# Minibinder variants against 7,8-dihydroneopterin aldolase

The target was bacterial 7,8-dihydroneopterin aldolase.

Target sequence: MLATIHLKQLRFHGRHGVLPEEAVLGQPWIIDLDLVVDIAHAAATDDLAHTVNYAEVYSLCRDIVTGERFDLIEALANRILSAVLSAHPRVLSATITVHKPHVPIPGDHAGIALTTTLARS

Starting binder sequence: GMTPLEYMEMMVAYMKQSGAFGEPVRKYYEPLDGFAKSDNSKALSKKEMQELKDVLKLLKSQL

Structure prediction before any mutation:
Amino acid sequence: MLATIHLKQLRFHGRHGVLPEEAVLGQPWIIDLDLVVDIAHAAATDDLAHTVNYAEVYSLCRDIVTGERFDLIEALANRILSAVLSAHPRVLSATITVHKPHVPIPGDHAGIALTTTLARS
Amino acid sequence: GMTPLEYMEMMVAYMKQSGAFGEPVRKYYEPLDGFAKSDNSKALSKKEMQELKDVLKLLKSQL
Repeated sequence: MLATIHLKQLRFHGRHGVLPEEAVLGQPWIIDLDLVVDIAHAAATDDLAHTVNYAEVYSLCRDIVTGERFDLIEALANRILSAVLSAHPRVLSATITVHKPHVPIPGDHAGIALTTTLARS
Repeated sequence: GMTPLEYMEMMVAYMKQSGAFGEPVRKYYEPLDGFAKSDNSKALSKKEMQELKDVLKLLKSQL
């Protein structure tokens, strides 16, 4: 029985981006994470030990976004996905969307985002 | 390049062009104010911290 655990709209301050001003000031980042997990055993036993603790995934994501620095959103996305798969062997596949809501582009928009997936090989 | 204050003046102007959704200046201000009060801002130099404070003053004036 496969399920997707959704961590929705995780909001953090982070100093990512290629601009020197972004590295000094930082900006809001929004993270969506979708984790594919086999839940058959956890569902049958009602036991946290047989599923993924989403509070730990949240904290891992927070620590990377707030505490590390990357020039590229691709690198940030890959860093988070790699860390989640390494720390949580029960995650078969993870999809991240990294939102950058405040970009230096004039106009009426909600910023940009990158979506990518990393699967266990 | 731009100073952090000049950069943020430009970004406020762009945020005001967005007619769409919520209070974009407030949504920028609140997490930035939180960062300034957090341990993570200790990585900033004295000059960088002053630039951050000047930016926060600007953003607060736009709320």

Every structure and binding outcome here came from computation rather than experiment.

Mutant 1. Replacing F with T at binder position 35 appeared detrimental to predicted binding. On helix 2, F35 had rested against the target's H13 and R15, and the mutant could not be placed reliably on the target. A small polar side chain probably could not cover the surface that the ring had covered. The starting design was kept.

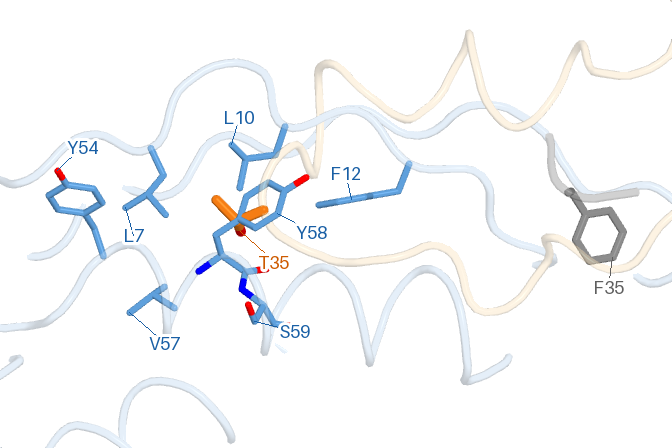
F to T at position 35, overlaid on the earlier pose, with the old side chain gray, the new one orange and target residues, including L10, F12 and Y54, blue. In every panel, a dashed line is a polar contact in that particular model; the description keeps to bonds found in a majority of the models.

Mutant 2. Taken alone, P to S at position 31 gave a binder predicted to hold the target far more tightly than the starting design. Serine kept this helix 2 position against target P28 and added backbone and side-chain hydrogen bonds to target H13. Proline has neither an amide hydrogen nor a hydroxyl, which may explain the gap. Binder L32 also gained contact with target H13, and binder L52 with target L25. This became the best design so far.

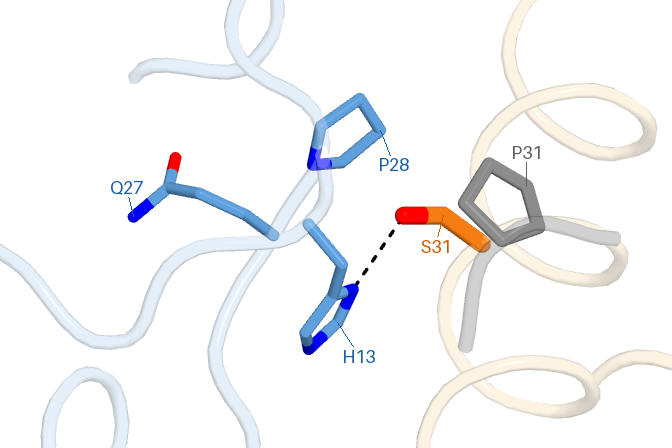
P to S at position 31, with target H13, Q27 and P28.

Mutant 3. Given P to F at position 4, Y to A at 7, Q to S at 17 and F to V at 35, predicted binding dropped sharply. The binder sat in a different pose. F4 still met target L25, A7 lost target L19 while reaching V24 and L25, S17 made no lasting contact, and V35 traded target R15 for P28. No single replacement could be blamed, and none was kept.

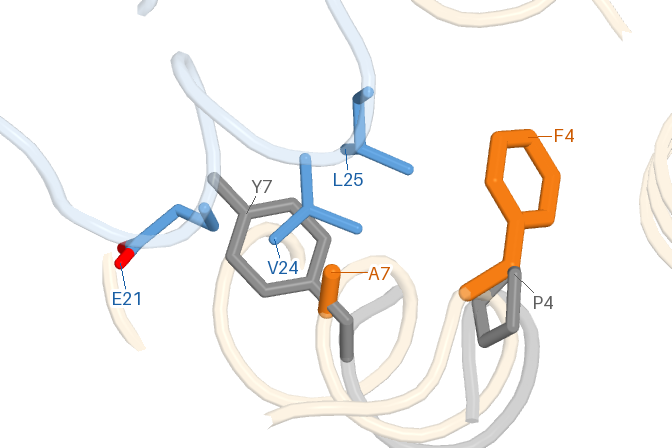
Y to A at position 7 and P to F at 4, with the old binder overlaid on the new pose near target E21, V24 and L25.

Mutant 4. Together, Y to F at position 14, G to D at 19, E to D at 48 and L to I at 52 appeared inconsequential for predicted binding. On helix 1, F14 covered target P104, I105 and P106 as tyrosine had, suggesting that the ring mattered more than the hydroxyl. D48 stayed on target V24, I52 only grazed target V24 and L25, and D19 lost glycine's backbone hydrogen bond to target D108. The set was not carried forward.

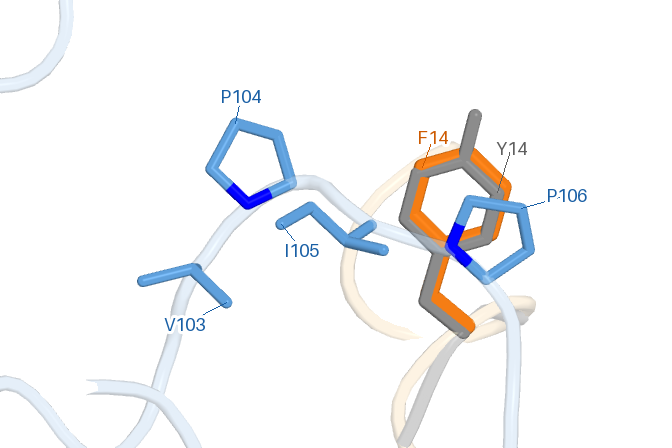
Y to F at position 14, with target V103, P104, I105 and P106.

Mutant 5. On its own, L to R at position 32 was predicted to make binding far weaker than in the best design so far. L32 had reached from helix 2 to target H13 and L25, whereas the mutant had no dependable pose. A long, charged side chain probably suited this partly nonpolar spot poorly. Leucine stayed.

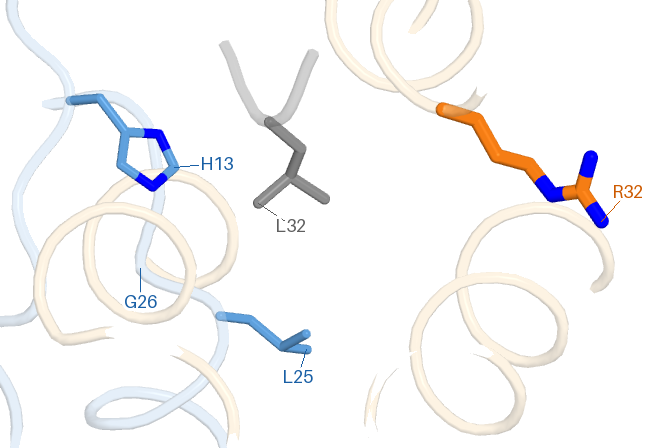
L to R at position 32, overlaid on the earlier pose, with target H13, L25 and G26.

Mutant 6. With L to T at position 32, modelled binding fell steeply. Again, no trustworthy pose emerged. Since a small neutral residue fared badly too, the position seemed to need leucine's nonpolar bulk against target H13 and L25, and L32 was retained.

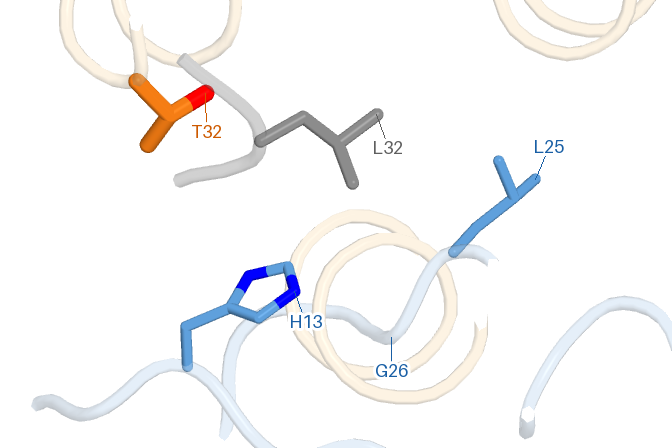
L to T at position 32, overlaid on the earlier pose, with target H13, L25 and G26.

Mutant 7. F to L at position 35 appeared harmful to predicted binding. Leucine still touched target H13 but no longer reached R15, and binder L44 and L52 lost their respective contacts with target V24 and L25. Being hydrophobic was apparently not enough here, perhaps because a flat ring lies better against histidine and arginine. F35 was kept.

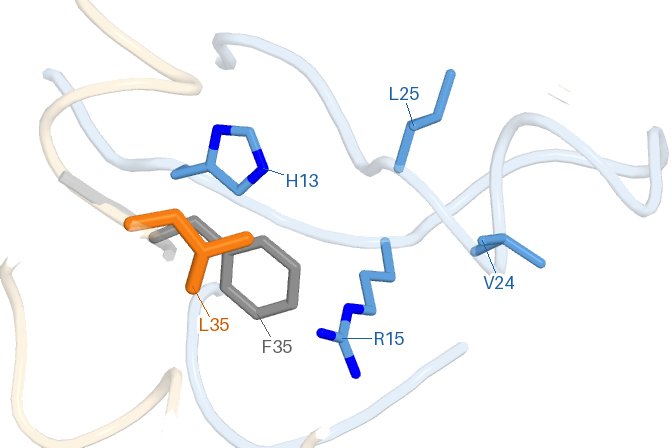
F to L at position 35, with target H13, R15, V24 and L25.

Mutant 8. Taken alone, E to F at position 48 was expected to leave the binder less tightly bound than the best design so far. Both side chains lay against target V24 from helix 4, so the ring found no new partner. Binder L44 and L52 meanwhile came away from target V24 and L25, hinting that the added bulk disturbed nearby packing. The replacement was dropped.

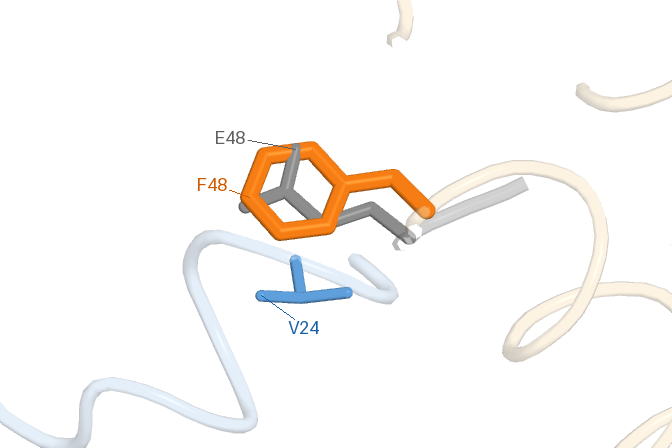
E to F at position 48, with target V24.

Mutant 9. Given K to D at position 27, predicted binding rose. The lysine on helix 2 had put a positive charge close to target R11. Aspartate turned that likely repulsion into a salt bridge, and it also touched and hydrogen-bonded to target H102. Binder S18, A20 and F21 gained contacts along target D108 to A110. This became the best design so far, carrying S31 and D27.

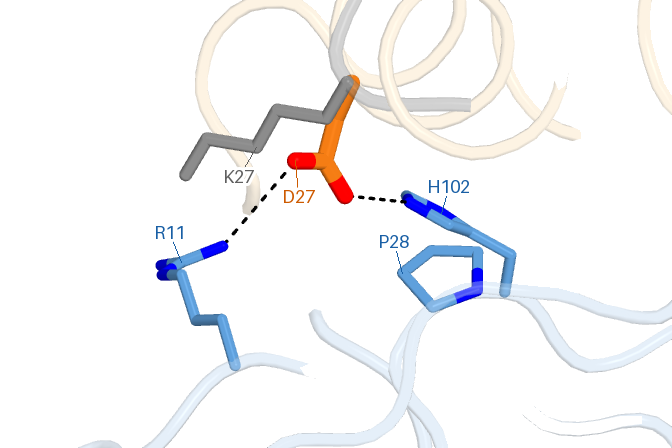
K to D at position 27, with target R11, P28 and H102.

Mutant 10. L to V at position 52 appeared to make little difference to computed binding. Leucine on helix 4 had only brushed target L25, and valine was similarly marginal beside V24 and L25. The position probably contributed too little for the shorter side chain to matter. The best design so far was unchanged.

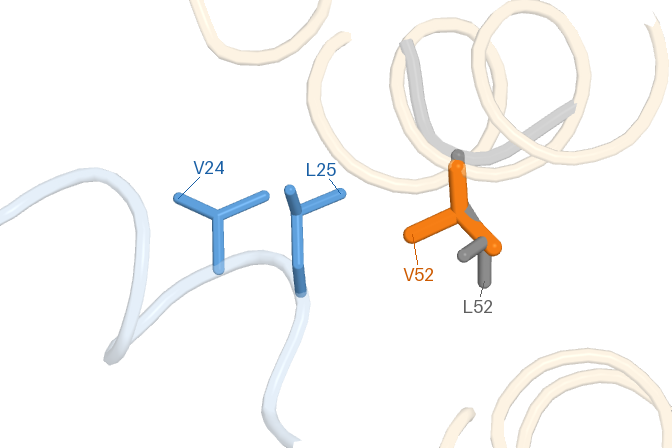
L to V at position 52, with target V24 and L25.

Mutant 11. By itself, A to L at position 20 was predicted to loosen binding. This loop alanine had made a backbone hydrogen bond to target D108 and leaned on H109. Leucine merely touched D108, and binder Q17 lost contact with target P106. A larger nonpolar group seemed a poor partner for the acidic residue, and it was not kept.

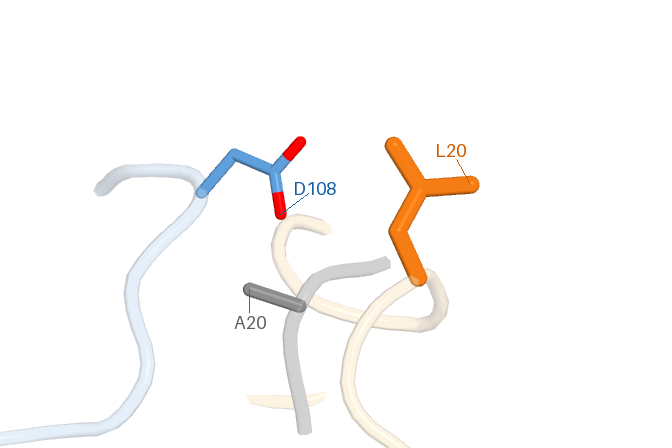
A to L at position 20, with the old binder overlaid on the new pose near target D108.

Mutant 12. With S to D at position 31, predicted binding dropped. Aspartate still hydrogen-bonded to target H13 and touched Q27 and P28, but the backbone hydrogen bond was gone. Binder L32 lost target H13 and L25, and binder F35 lost target R15. The larger, charged side chain may have kept helix 2 from seating closely. S31 remained.

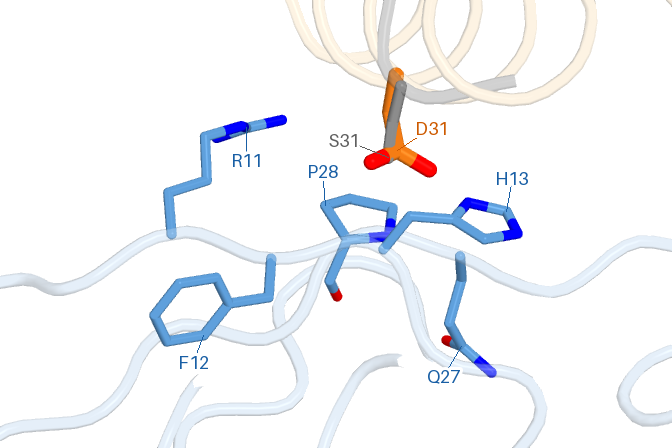
S to D at position 31, with target R11, F12, H13, Q27 and P28.

Mutant 13. E to R at position 48 appeared detrimental to modelled binding. Arginine stayed on target V24, while binder N40 lost its hydrogen bond to the target T66 backbone and binder L44 left V24. The same losses had come without a net penalty in mutant 4, so the contacts did not clearly explain the result. E48 was kept.

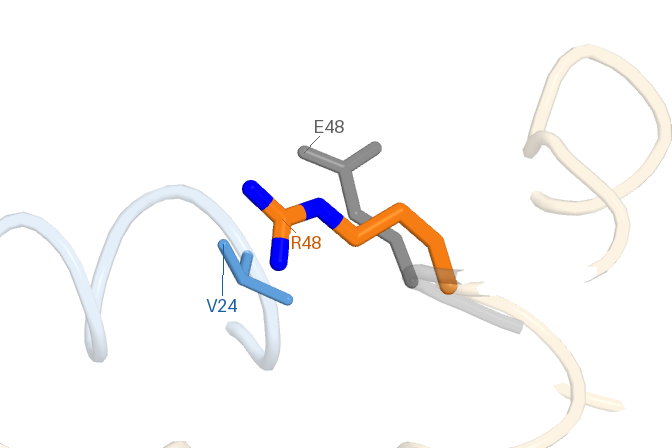
E to R at position 48, with target V24.

Mutant 14. Taken alone, L to W at position 44 gave a binder predicted to hold the target far less tightly than the best design so far. This loop residue moved from target V24 to R15, while binder F35 lost R15 and binder E48 lost V24. The large indole may have displaced those neighbors, and new contacts between binder M2 and target E21 apparently did not compensate. Leucine was retained.

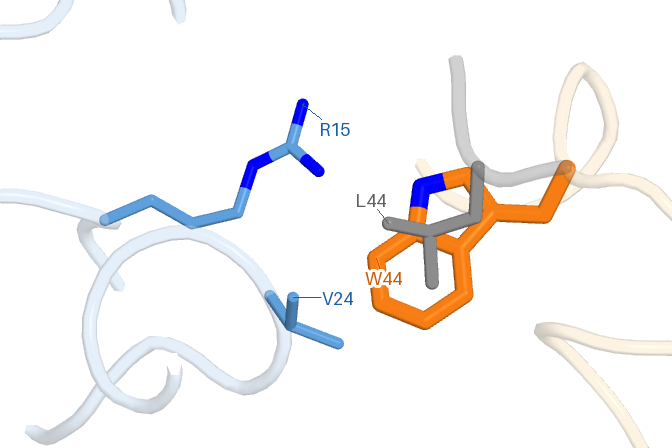
L to W at position 44, with target R15 and V24.

Mutant 15. Given Q to F at position 17, computed binding dropped sharply. Glutamine on helix 1 had lain against target P106 and G107 and hydrogen-bonded to the G107 backbone. Phenylalanine found no stable contact, and binder G19 and A20 lost their backbone hydrogen bonds to target D108. The bulky ring may have unsettled the adjoining loop while offering nothing in return. It was not carried forward.

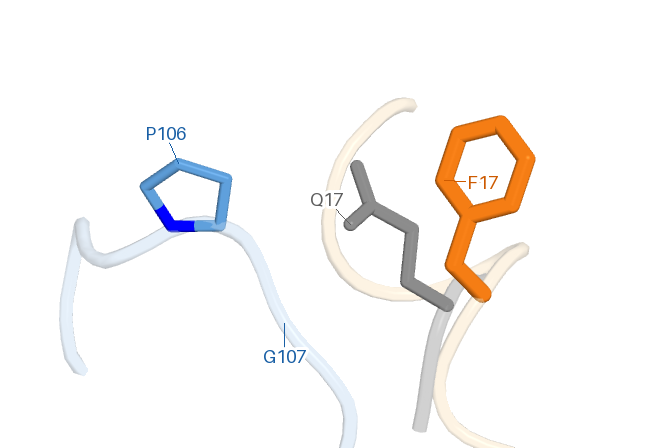
Q to F at position 17, with target P106 and G107.

Mutant 16. Y to K at position 7 appeared strongly detrimental to predicted binding. Tyrosine on helix 1 had covered target L19 and E21. Lysine formed a salt bridge with E21 but gave up L19, and binder P4 lost target L25. The charge pair was probably worth less than the ring's broad packing surface, and Y7 stayed.

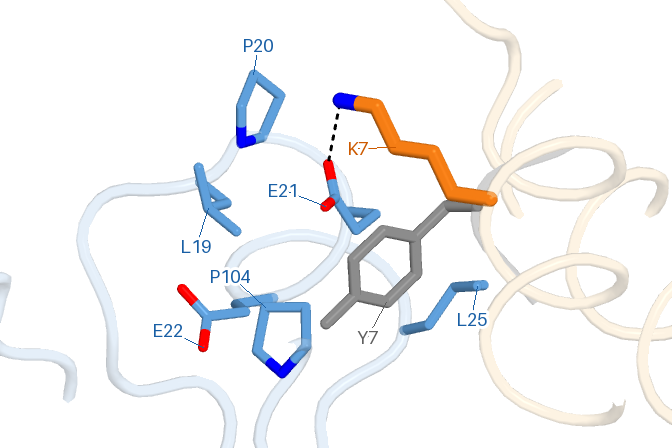
Y to K at position 7, with target residues including L19, E21 and L25.

Mutant 17. On its own, S to T at position 31 was expected to weaken binding relative to the best design so far. Threonine touched target H13 and P28 but made neither the backbone nor the side-chain hydrogen bond to H13. Binder L32 also lost H13, and binder Y28 lost a hydrogen bond to the target G26 backbone. The extra methyl group probably spoiled a close fit. Serine was kept.

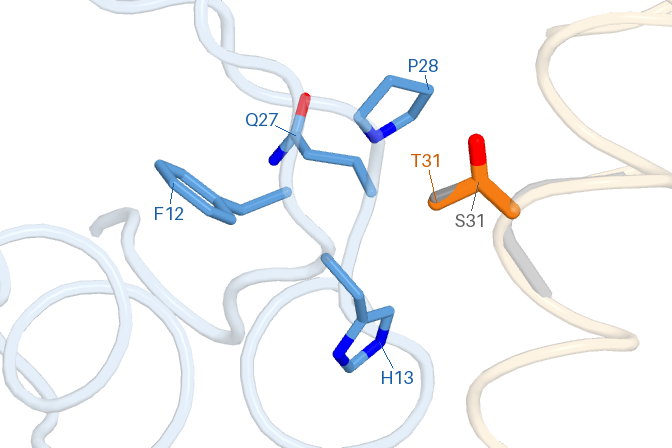
S to T at position 31, with target F12, H13, Q27 and P28.

Mutant 18. Given M to W at position 15, Q to A at 17, A to K at 20 and L to V at 52, predicted binding rose. K20 formed a salt bridge with target D108 in place of alanine's backbone hydrogen bond, and W15 on helix 1 lay against target H102 as methionine had. A17 gave up glutamine's contacts, and V52 remained marginal. The new charge pair or the larger ring may have outweighed the losses, but neither was tested alone. All four replacements were kept.

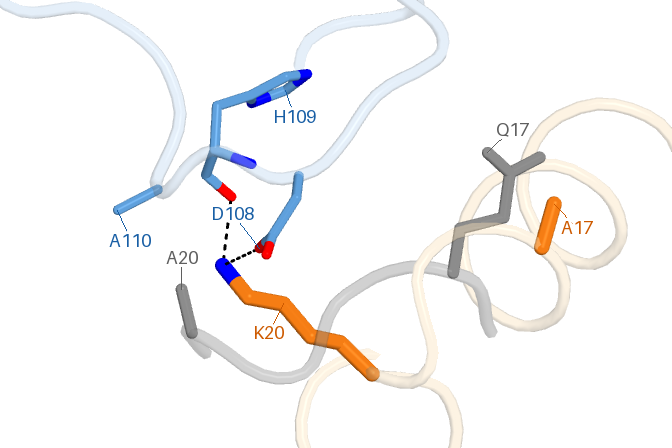
A to K at position 20 and Q to A at 17, with the old binder overlaid on the new pose near target D108, H109 and A110.

Mutant 18 was the best design overall, with a confidently modelled interface and far better predicted binding than the start. It differed from the start in carrying W15, A17, K20, D27, S31 and V52.

Final binder sequence: GMTPLEYMEMMVAYWKASGKFGEPVRDYYESLDGFAKSDNSKALSKKEMQEVKDVLKLLKSQL

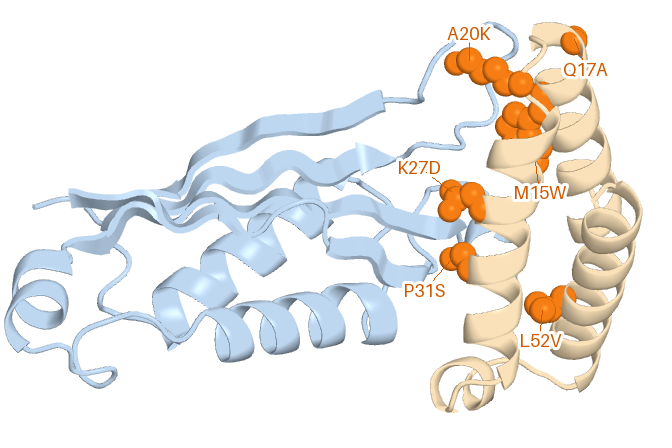
The whole final complex, with the target pale blue, the binder pale orange and the side chains that differ from the start as orange spheres.

The predictions favored a close fit of binder helix 2 against the target surface around H13. Position 31 did best with serine, which hydrogen-bonded to H13 and outperformed proline, aspartate and threonine. Position 32 favored leucine against target H13 and L25, and position 35 favored an aromatic ring spanning target H13 and R15. At position 27, an acidic side chain facing target R11 was preferred to a basic one.

On helix 1, the favored design kept aromatic Y7 against target E21 and P104, and laid M11, Y14 and W15 along target H102 to P106. A basic residue at loop position 20 complemented target D108, although K20 and W15 were supported only as part of a group. Binder P4, E48 and V55 covered target V24 and L25, while position 52 tolerated similar aliphatic residues.

The predictions disfavored giving up the rings at binder positions 7 and 35, even for a salt bridge at 7, and placing polar or charged residues at 32. They also went against F at 17, L at 20, W at 44 and F or R at 48, so extra bulk at those positions was no substitute for a side chain matched to its partner on the target.